# Designing a minibinder against a c-type cytochrome

The target is a c-type cytochrome from Pseudomonadota, possibly one domain of a larger protein.

Target sequence: MKPLLTSLLLAAAMLAGQAHASAELAQKNNCLACHSVDKKVVGPAFKDIAAKYKGQNVQAKLEEKVKKGGSGSFGPVPMPPNPQVSDADLKTLVKWILSQ

Starting binder, 84 residues: RSHIYEILEMIDAFLENREEVNDELVRIYRRYRRRDHGDERESLRDLYRDLDRLERELAQSDDLQLRQFLQMLRQQIRQMLAAQ

Computed backbone of the complex, before any changes:
């Protein structure tokens, strides 16, 4: 079996694993208690967040909103603060949310 | 805004927007929605205990979102009580 075929299969698995790991990170940090990708629960669907900010540079703004909490962008129910989420995880989570 | 009503608004949104409805969470919501919260700290402690009991009853449930929601609410209430 040629090593090039093996390398392509491993690369595809790593890309799928990376997307799955970002969803797992959302689960681990309790984001999915109040959100889902495609339907509103307590907070907006991640797809609706991504659509609202399409083409805008809001990465840092959303990182701060996740960490400190707040309301107003999608309705009056506030998002609780999440000070326990590391800065590295916060960057990964927001990038993943905005890609939805 | 009052901490107890902030928690109740989150419960209300959760109940309204999910297809799956837990009857005990509905009963908890209604109990605290109708109550006069003259002593907010006592109401928060009572709500914490009711949510903790429900979370334990659901320990074997496959409704992970509900279990995590209850855990998050208890954590919020604990933080609210600690800040006072």
């Amino acid at each position: 079996m040629k090593p090039l075929l093996t390398s392509l299969l491993l690369a595809a698995a790593m890309l799928a694993g990376q997307a799955h790991a970002s969803a797992e990170l959302a689960q681990k940090n309790n984001c999915l208690a109040c959100h889902s990708v495609d339907k509103k629960v307590v907070g907006p669907a991640f797809k609706d967040i991504a659509a609202k900010y399409k083409g805008q540079n809001v990465q840092a703004k959303l990182e701060e909103k996740v960490k400190k909490g707040g309301s107003g962008s999608f309705g009056p129910v506030p998002m609780p603060p999440n000070p326990q989420v590391s800065d590295a995880d916060l960057k990964t989570l927001v990038k993943w949310i905005l890609s939805q | 805004r009052s901490h107890i009503y902030e928690i109740l608004e989150m419960i209300d949104a959760f109940l309204e927007n999910r297809e799956e409805v837990n009857d005990e969470l509905v009963r908890i919501y209604r109990r605290y929605r109708r109550r006069d919260h003259g002593d907010e700290r006592e109401s928060l402690r009572d709500l914490y205990r009711d949510l903790d009991r429900l979370e334990r009853e659901l320990a074997q449930s496959d409704d992970l979102q509900l279990r995590q929601f209850l855990q998050m609410l208890r954590q919020q209430i604990r933080q609210m009580l600690a800040a006072q």

The site combines a helical stretch of the target, including Gln27, Leu32, Ala33 and Cys34, with loops carrying Asn30, Val41, Val42, Pro78 and Pro80. The binder meets it with helices 1 and 4. All structures and binding effects here are computed, and none has been measured. Each round tests one swap on the current lead, the best design up to that point.

## Round 1: Glu9 to Met

Problem: What happens when Glu9, in the binder's helix 1, becomes Met?

Solution: The modelled interaction gets stronger, and this design becomes the current lead. Glu9 only grazes the target's Val77, whereas Met9 rests against both Pro76 and Val77. An uncharged, flexible chain probably suits these nonpolar residues better than a carboxylate does.

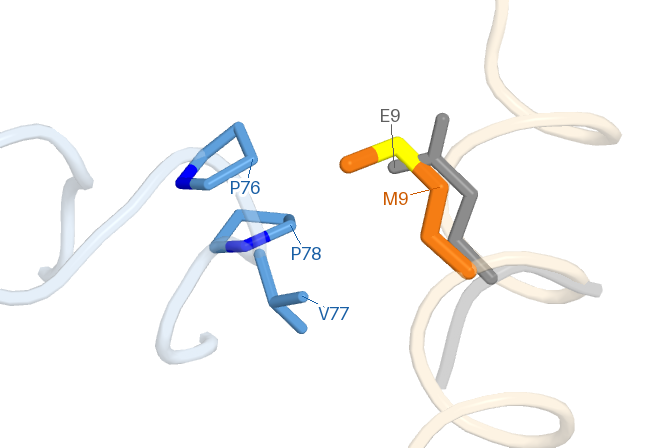
Glu9 to Met near the target's Pro76, Val77 and Pro78, with the old side chain gray, the new one orange and target residues blue. These views use one predicted model apiece and draw its polar contacts as dashes; the text follows the consensus of the predictions, so the two can differ.

## Round 2: Asn17 to Met

Problem: How does the binder fare with Met replacing Asn17 in helix 1?

Solution: It underperforms badly in silico, so Asn17 stays. Asn17 touches the target's Lys40 and Val41 and hydrogen-bonds to the Val41 backbone. Met cannot supply that bond, a possible cause, but its placement is too uncertain to describe new contacts.

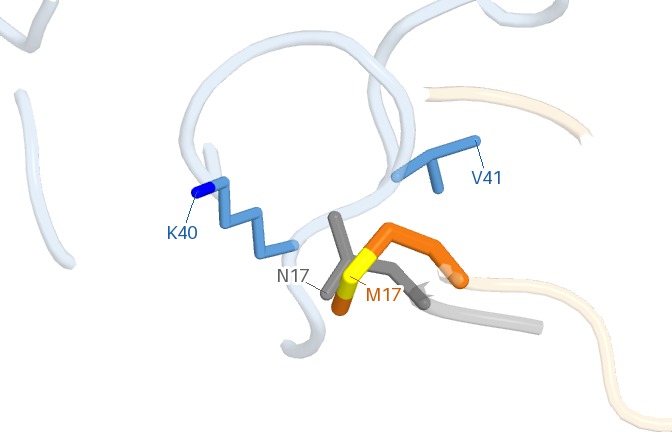
Asn17 to Met beside the target's Lys40 and Val41.

## Round 3: Gln76 to Phe

Problem: What does changing the binder's Gln76, in helix 4, to Phe do?

Solution: The swap is predicted to stabilize the complex and joins Met9 in the current lead. Gln76 lies against the target's Pro80, while Phe76 covers Pro81 too. Aromatic rings pack well on prolines, which may explain the gain. Elsewhere, binder Met10 picks up target Val77 and Pro78, binder Met72 reaches Pro80, and binder Asn17 loses touch with Lys40.

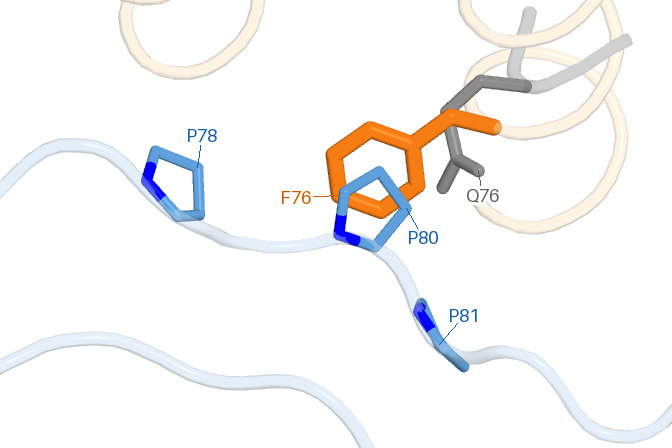
Gln76 to Phe with the target's Pro78, Pro80 and Pro81.

## Round 4: Asn17 to Ile

Problem: What follows if the binder's Asn17 becomes Ile?

Solution: The modelled interaction gets much weaker, and the swap is dropped. Ile17 still touches the target's Val41 but cannot hydrogen-bond to its backbone. Binder Met9 gains target Val77, yet Met10 loses Val42 and Val77, and Phe14 loses Val41. The missing bond may help seat helix 1.

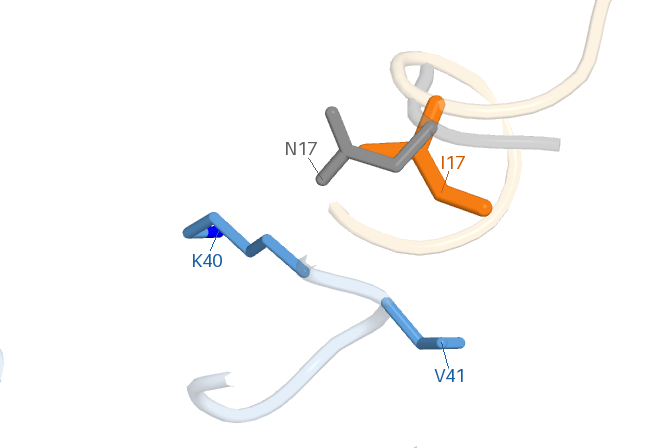
Asn17 to Ile next to the target's Lys40 and Val41.

## Round 5: Gln65 to Met

Problem: What is the effect of Met in place of Gln65, in the binder's helix 4?

Solution: This is expected to hurt binding considerably, so Gln65 remains. Gln65 hydrogen-bonds to the backbone of the target's Leu32 and sits against Ala33. Met65 hardly reaches either, and binder Phe14 loses target Val41. The two side chains are similar in length, so the amide is probably what matters.

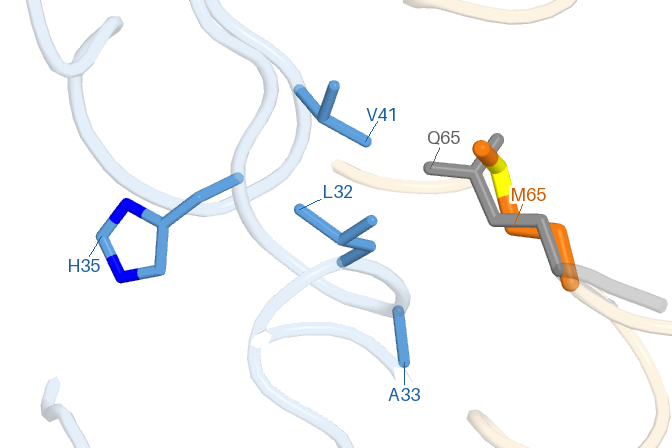
Gln65 to Met among the target's Leu32, Ala33, His35 and Val41.

## Round 6: Asn17 to Arg

Problem: How does Arg perform in place of the binder's Asn17?

Solution: It underperforms in silico, and the current lead stands. Arg17 lies along the target's Lys40 and Val41 but lacks Asn's bond to the Val41 backbone. Arg can donate hydrogen bonds, but it may be too long to make this one.

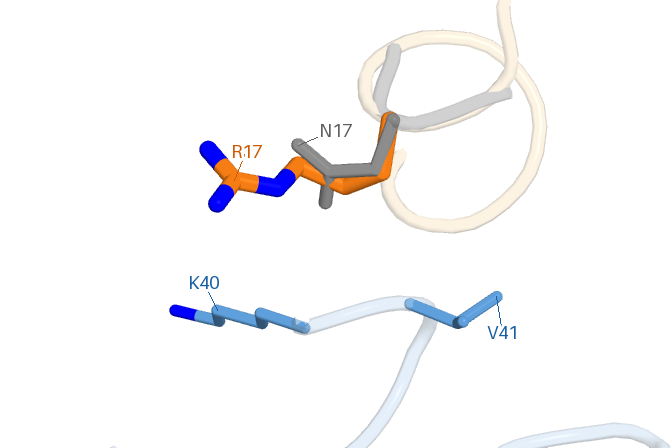
Asn17 to Arg alongside the target's Lys40 and Val41.

## Round 7: Phe14 to Ile

Problem: What changes when Phe14, in the binder's helix 1, becomes Ile?

Solution: Predicted binding is about the same, and Phe14 is kept. Both side chains nestle against the target's Val41 and Val42, which suggests that nonpolar bulk serves here with or without a ring.

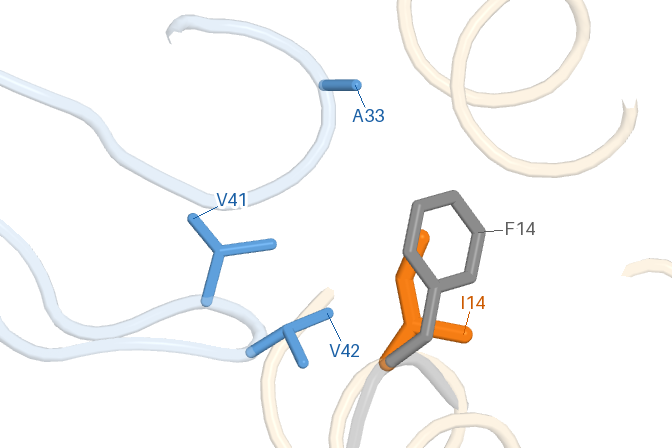
Phe14 to Ile near the target's Ala33, Val41 and Val42.

## Round 8: Phe69 to Trp

Problem: What comes of changing the binder's Phe69, in helix 4, to Trp?

Solution: The swap is predicted to destabilize the complex severely and is discarded. Phe69 fits against the target's Cys34 and Val42, while Trp69 keeps Val42 but trades Cys34 for Ala33. Binder Gln68 loses its hydrogen bond to target Asn30, and binder Met10 loses Val77. The larger ring may crowd the site and displace its neighbours.

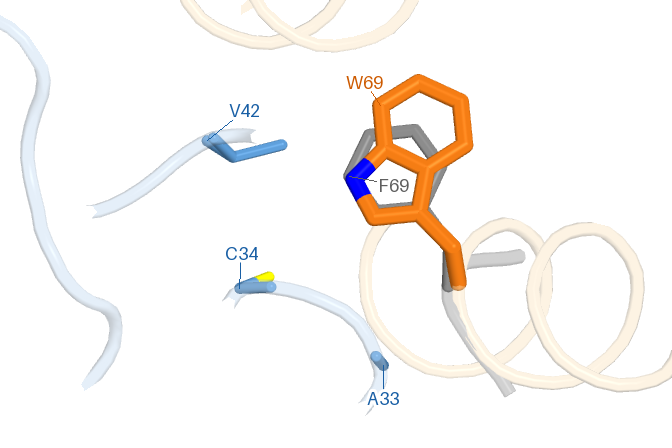
Phe69 to Trp with the target's Ala33, Cys34 and Val42.

## Round 9: Glu6 to Arg

Problem: What does reversing a charge, Glu6 to Arg in the binder's helix 1, do?

Solution: The modelled interaction holds roughly steady, so Glu6 stays. Either residue leans on the target's Pro78. Proline is uncharged, so the contact probably depends little on the sign of the charge.

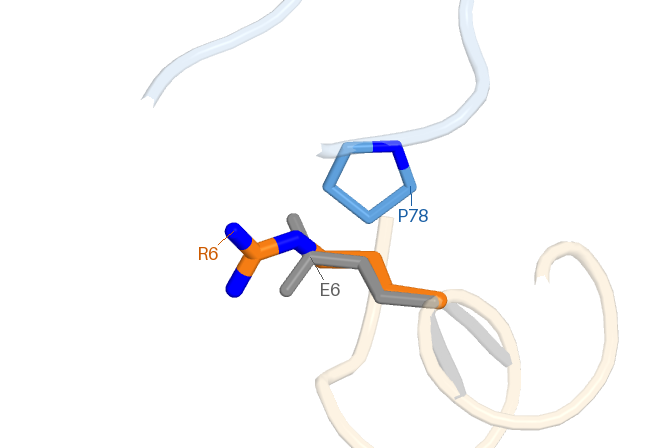
Glu6 to Arg beside the target's Pro78.

## Round 10: Met72 to Val

Problem: How does the design respond when Met72, in the binder's helix 4, becomes Val?

Solution: It outperforms the current lead by a wide margin in silico and replaces it, carrying Met9 and Phe76 along. Met72 touches the target's Pro80, whereas Val72 meets Asn30, and binder Gln79 now reaches target Pro81. A shorter side chain may let helix 4 settle more snugly, though the contacts alone do not explain so large a gain.

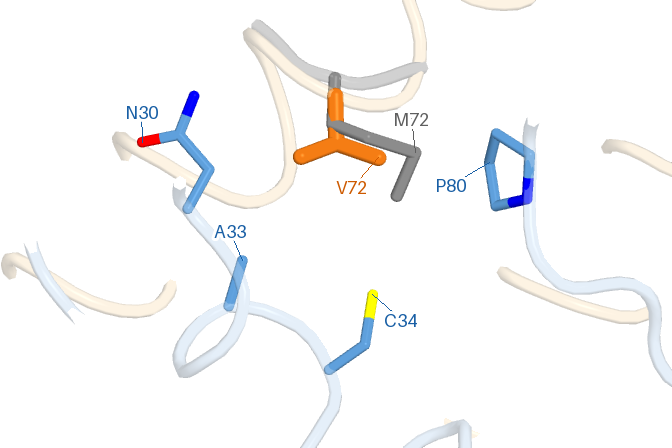
Met72 to Val among the target's Asn30, Ala33, Cys34 and Pro80.

## Round 11: Asn17 to Trp

Problem: What happens with Trp in place of the binder's Asn17?

Solution: The modelled interaction gets weaker, and Asn17 is retained. Trp17 spreads over the target's Lys40 and Val41 without the backbone hydrogen bond. Binder Leu64 gains target Gln27, but Met9 loses Pro76 and Phe14 loses Val41. Added surface apparently cannot make up for Asn's bond.

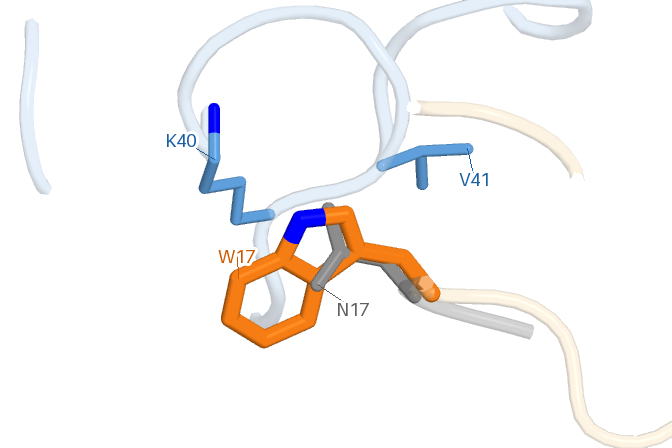
Asn17 to Trp by the target's Lys40 and Val41.

## Round 12: Gln75 to Arg

Problem: What is the result of changing Gln75, in the binder's helix 4, to Arg?

Solution: It is expected neither to help nor to hurt appreciably, and Gln75 stays. Gln75 hydrogen-bonds to the target's Gln84, while Arg75 simply rests against it. Binder Leu64 also gains target Gln27. Either the bond is worth little or the packing offsets its loss.

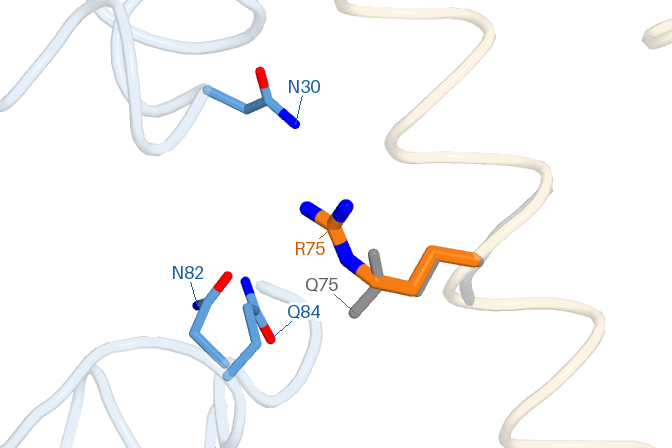
Gln75 to Arg near the target's Asn30, Asn82 and Gln84.

## Round 13: Gln60 to His

Problem: How does swapping Gln60, in a binder loop, to His affect the complex?

Solution: Predicted stability is essentially unchanged, and the swap is not adopted. Neither residue keeps a consistent contact with the target. Binder Met10 loses target Val77, at no evident cost.

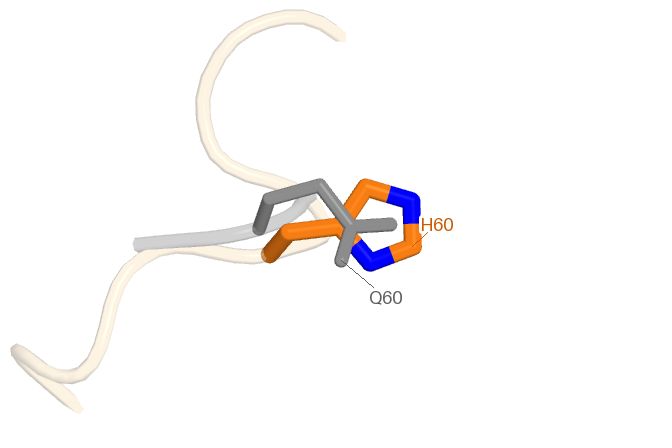
Gln60 to His, with no target residue close enough to draw.

## Round 14: Gln75 to Gly

Problem: What if the binder's Gln75 becomes Gly, which has no side chain?

Solution: The two designs perform about equally in silico, so the current lead stands. The hydrogen bond to the target's Gln84 disappears, and Gly75 makes no lasting contact, although binder Phe76 gains target Pro78. This suggests the bond is dispensable, perhaps because water offers both glutamines comparable partners.

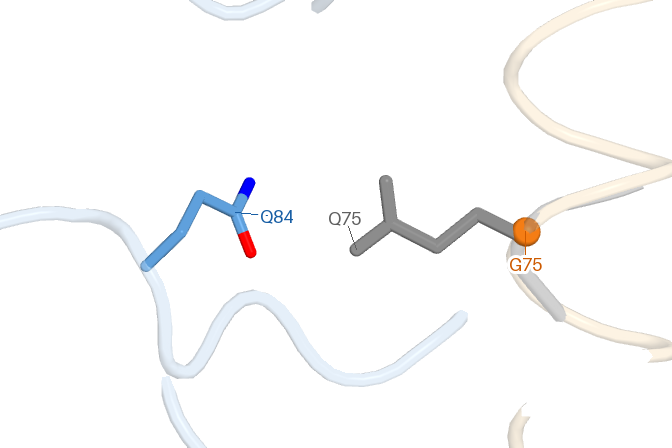
Gln75 to Gly opposite the target's Gln84.

## Round 15: Glu55 to Gln

Problem: What does changing Glu55 to Gln, in the binder's helix 3, bring?

Solution: The modelled interaction is much as before, and Glu55 remains. Neither side chain engages the target consistently, so removing this charge probably has little bearing on the interface.

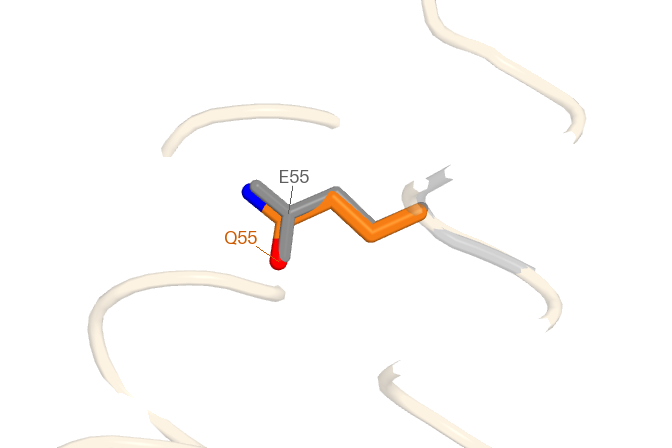
Glu55 to Gln, with no target residue near enough to show.

## Round 16: Met9 to Leu

Problem: How does Leu compare with Met9 in the binder's helix 1?

Solution: They come out about level in silico, and Met9 is kept. In the current lead, Met9 touches the target's Pro76, while Leu9 touches Val77 instead. Either nonpolar chain seems able to cover part of this loop.

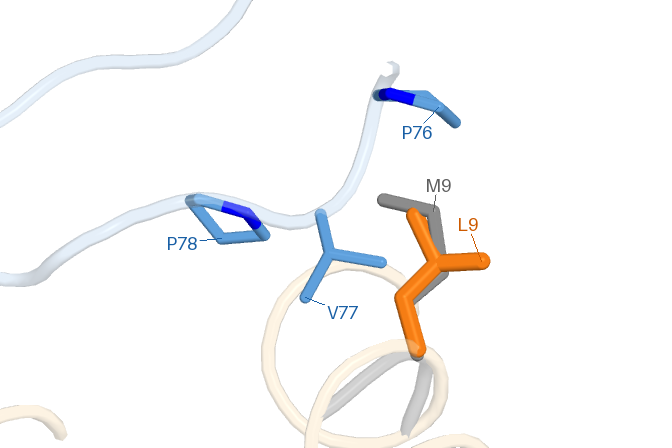
Met9 to Leu with the target's Pro76, Val77 and Pro78.

## Round 17: Arg18 to Val

Problem: What happens when Arg18, in the binder loop after helix 1, becomes Val?

Solution: No clear change in binding is predicted, so Arg18 stays. Both residues merely brush the target's Val41, probably too lightly for their chemistry to matter. Binder Asn17 gains target Lys40 and Leu64 gains Gln27, while Gln68 loses Ala33.

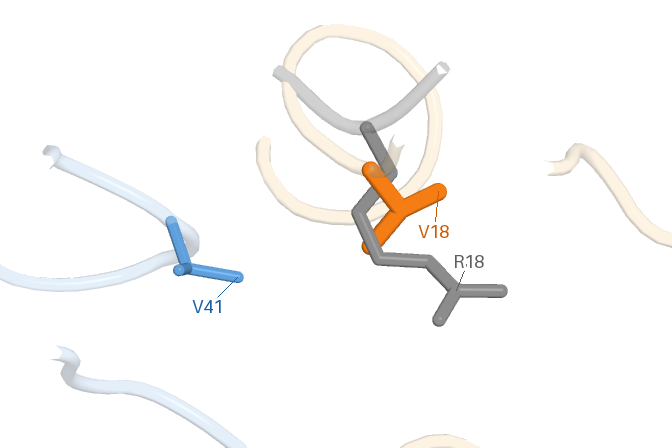
Arg18 to Val near the target's Val41.

## Round 18: Gln75 to His

Problem: How does the binder do with His replacing Gln75?

Solution: The modelled interaction stays about as strong, and Gln75 is retained. His75 loses the hydrogen bond to the target's Gln84 and finds no steady partner. Together with Arg and Gly, this suggests that the bond contributes little.

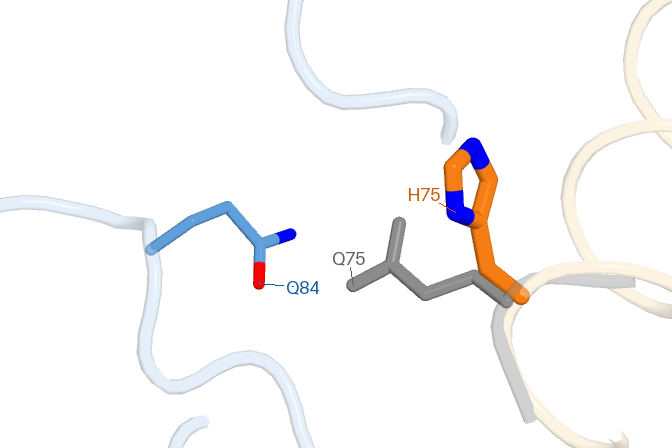
Gln75 to His across from the target's Gln84.

## The best design

The best design comes from round 10 and combines Glu9 to Met, Gln76 to Phe and Met72 to Val. It far outperforms the start in silico, and its interface is predicted with confidence.

Final sequence: RSHIYEILMMIDAFLENREEVNDELVRIYRRYRRRDHGDERESLRDLYRDLDRLERELAQSDDLQLRQFLQVLRQFIRQMLAAQ

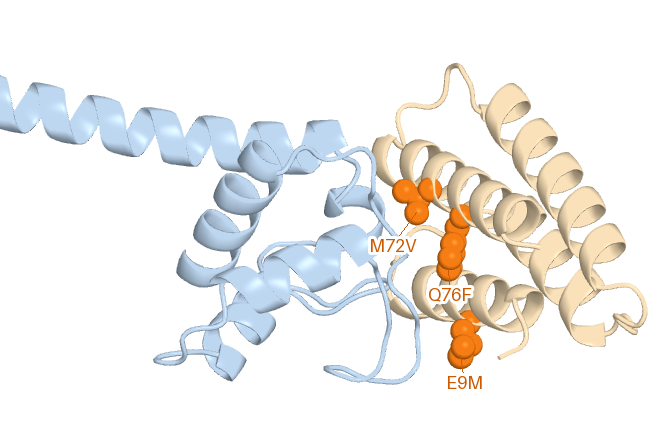
The final complex, with the target pale blue, the binder pale orange and side chains that differ from the start as orange spheres.

## What this target wants from a binder

The predictions favor nonpolar cover for the target's proline-rich loop: Met or Leu at binder position 9, by Pro76 and Val77, and Phe at 76, over Pro80 and Pro81. At binder position 72, near target Asn30, they strongly prefer compact Val to Met. Against the target's Val42, they favor Phe over Trp at binder position 69 and accept Phe or Ile at 14.

They also favor amides that reach the target's backbone: binder Asn17 to Val41 and Gln65 to Leu32. Binder Met10, Ala13, Gln68 and Gln79 add packing or hydrogen bonds in the final model, but their importance is untested. Binder positions 6, 18, 55, 60 and 75 tolerate the swaps tried.

The changes to avoid, on these predictions, are giving up the backbone hydrogen bonds at binder positions 17 and 65, even for more nonpolar surface, and enlarging the ring at 69.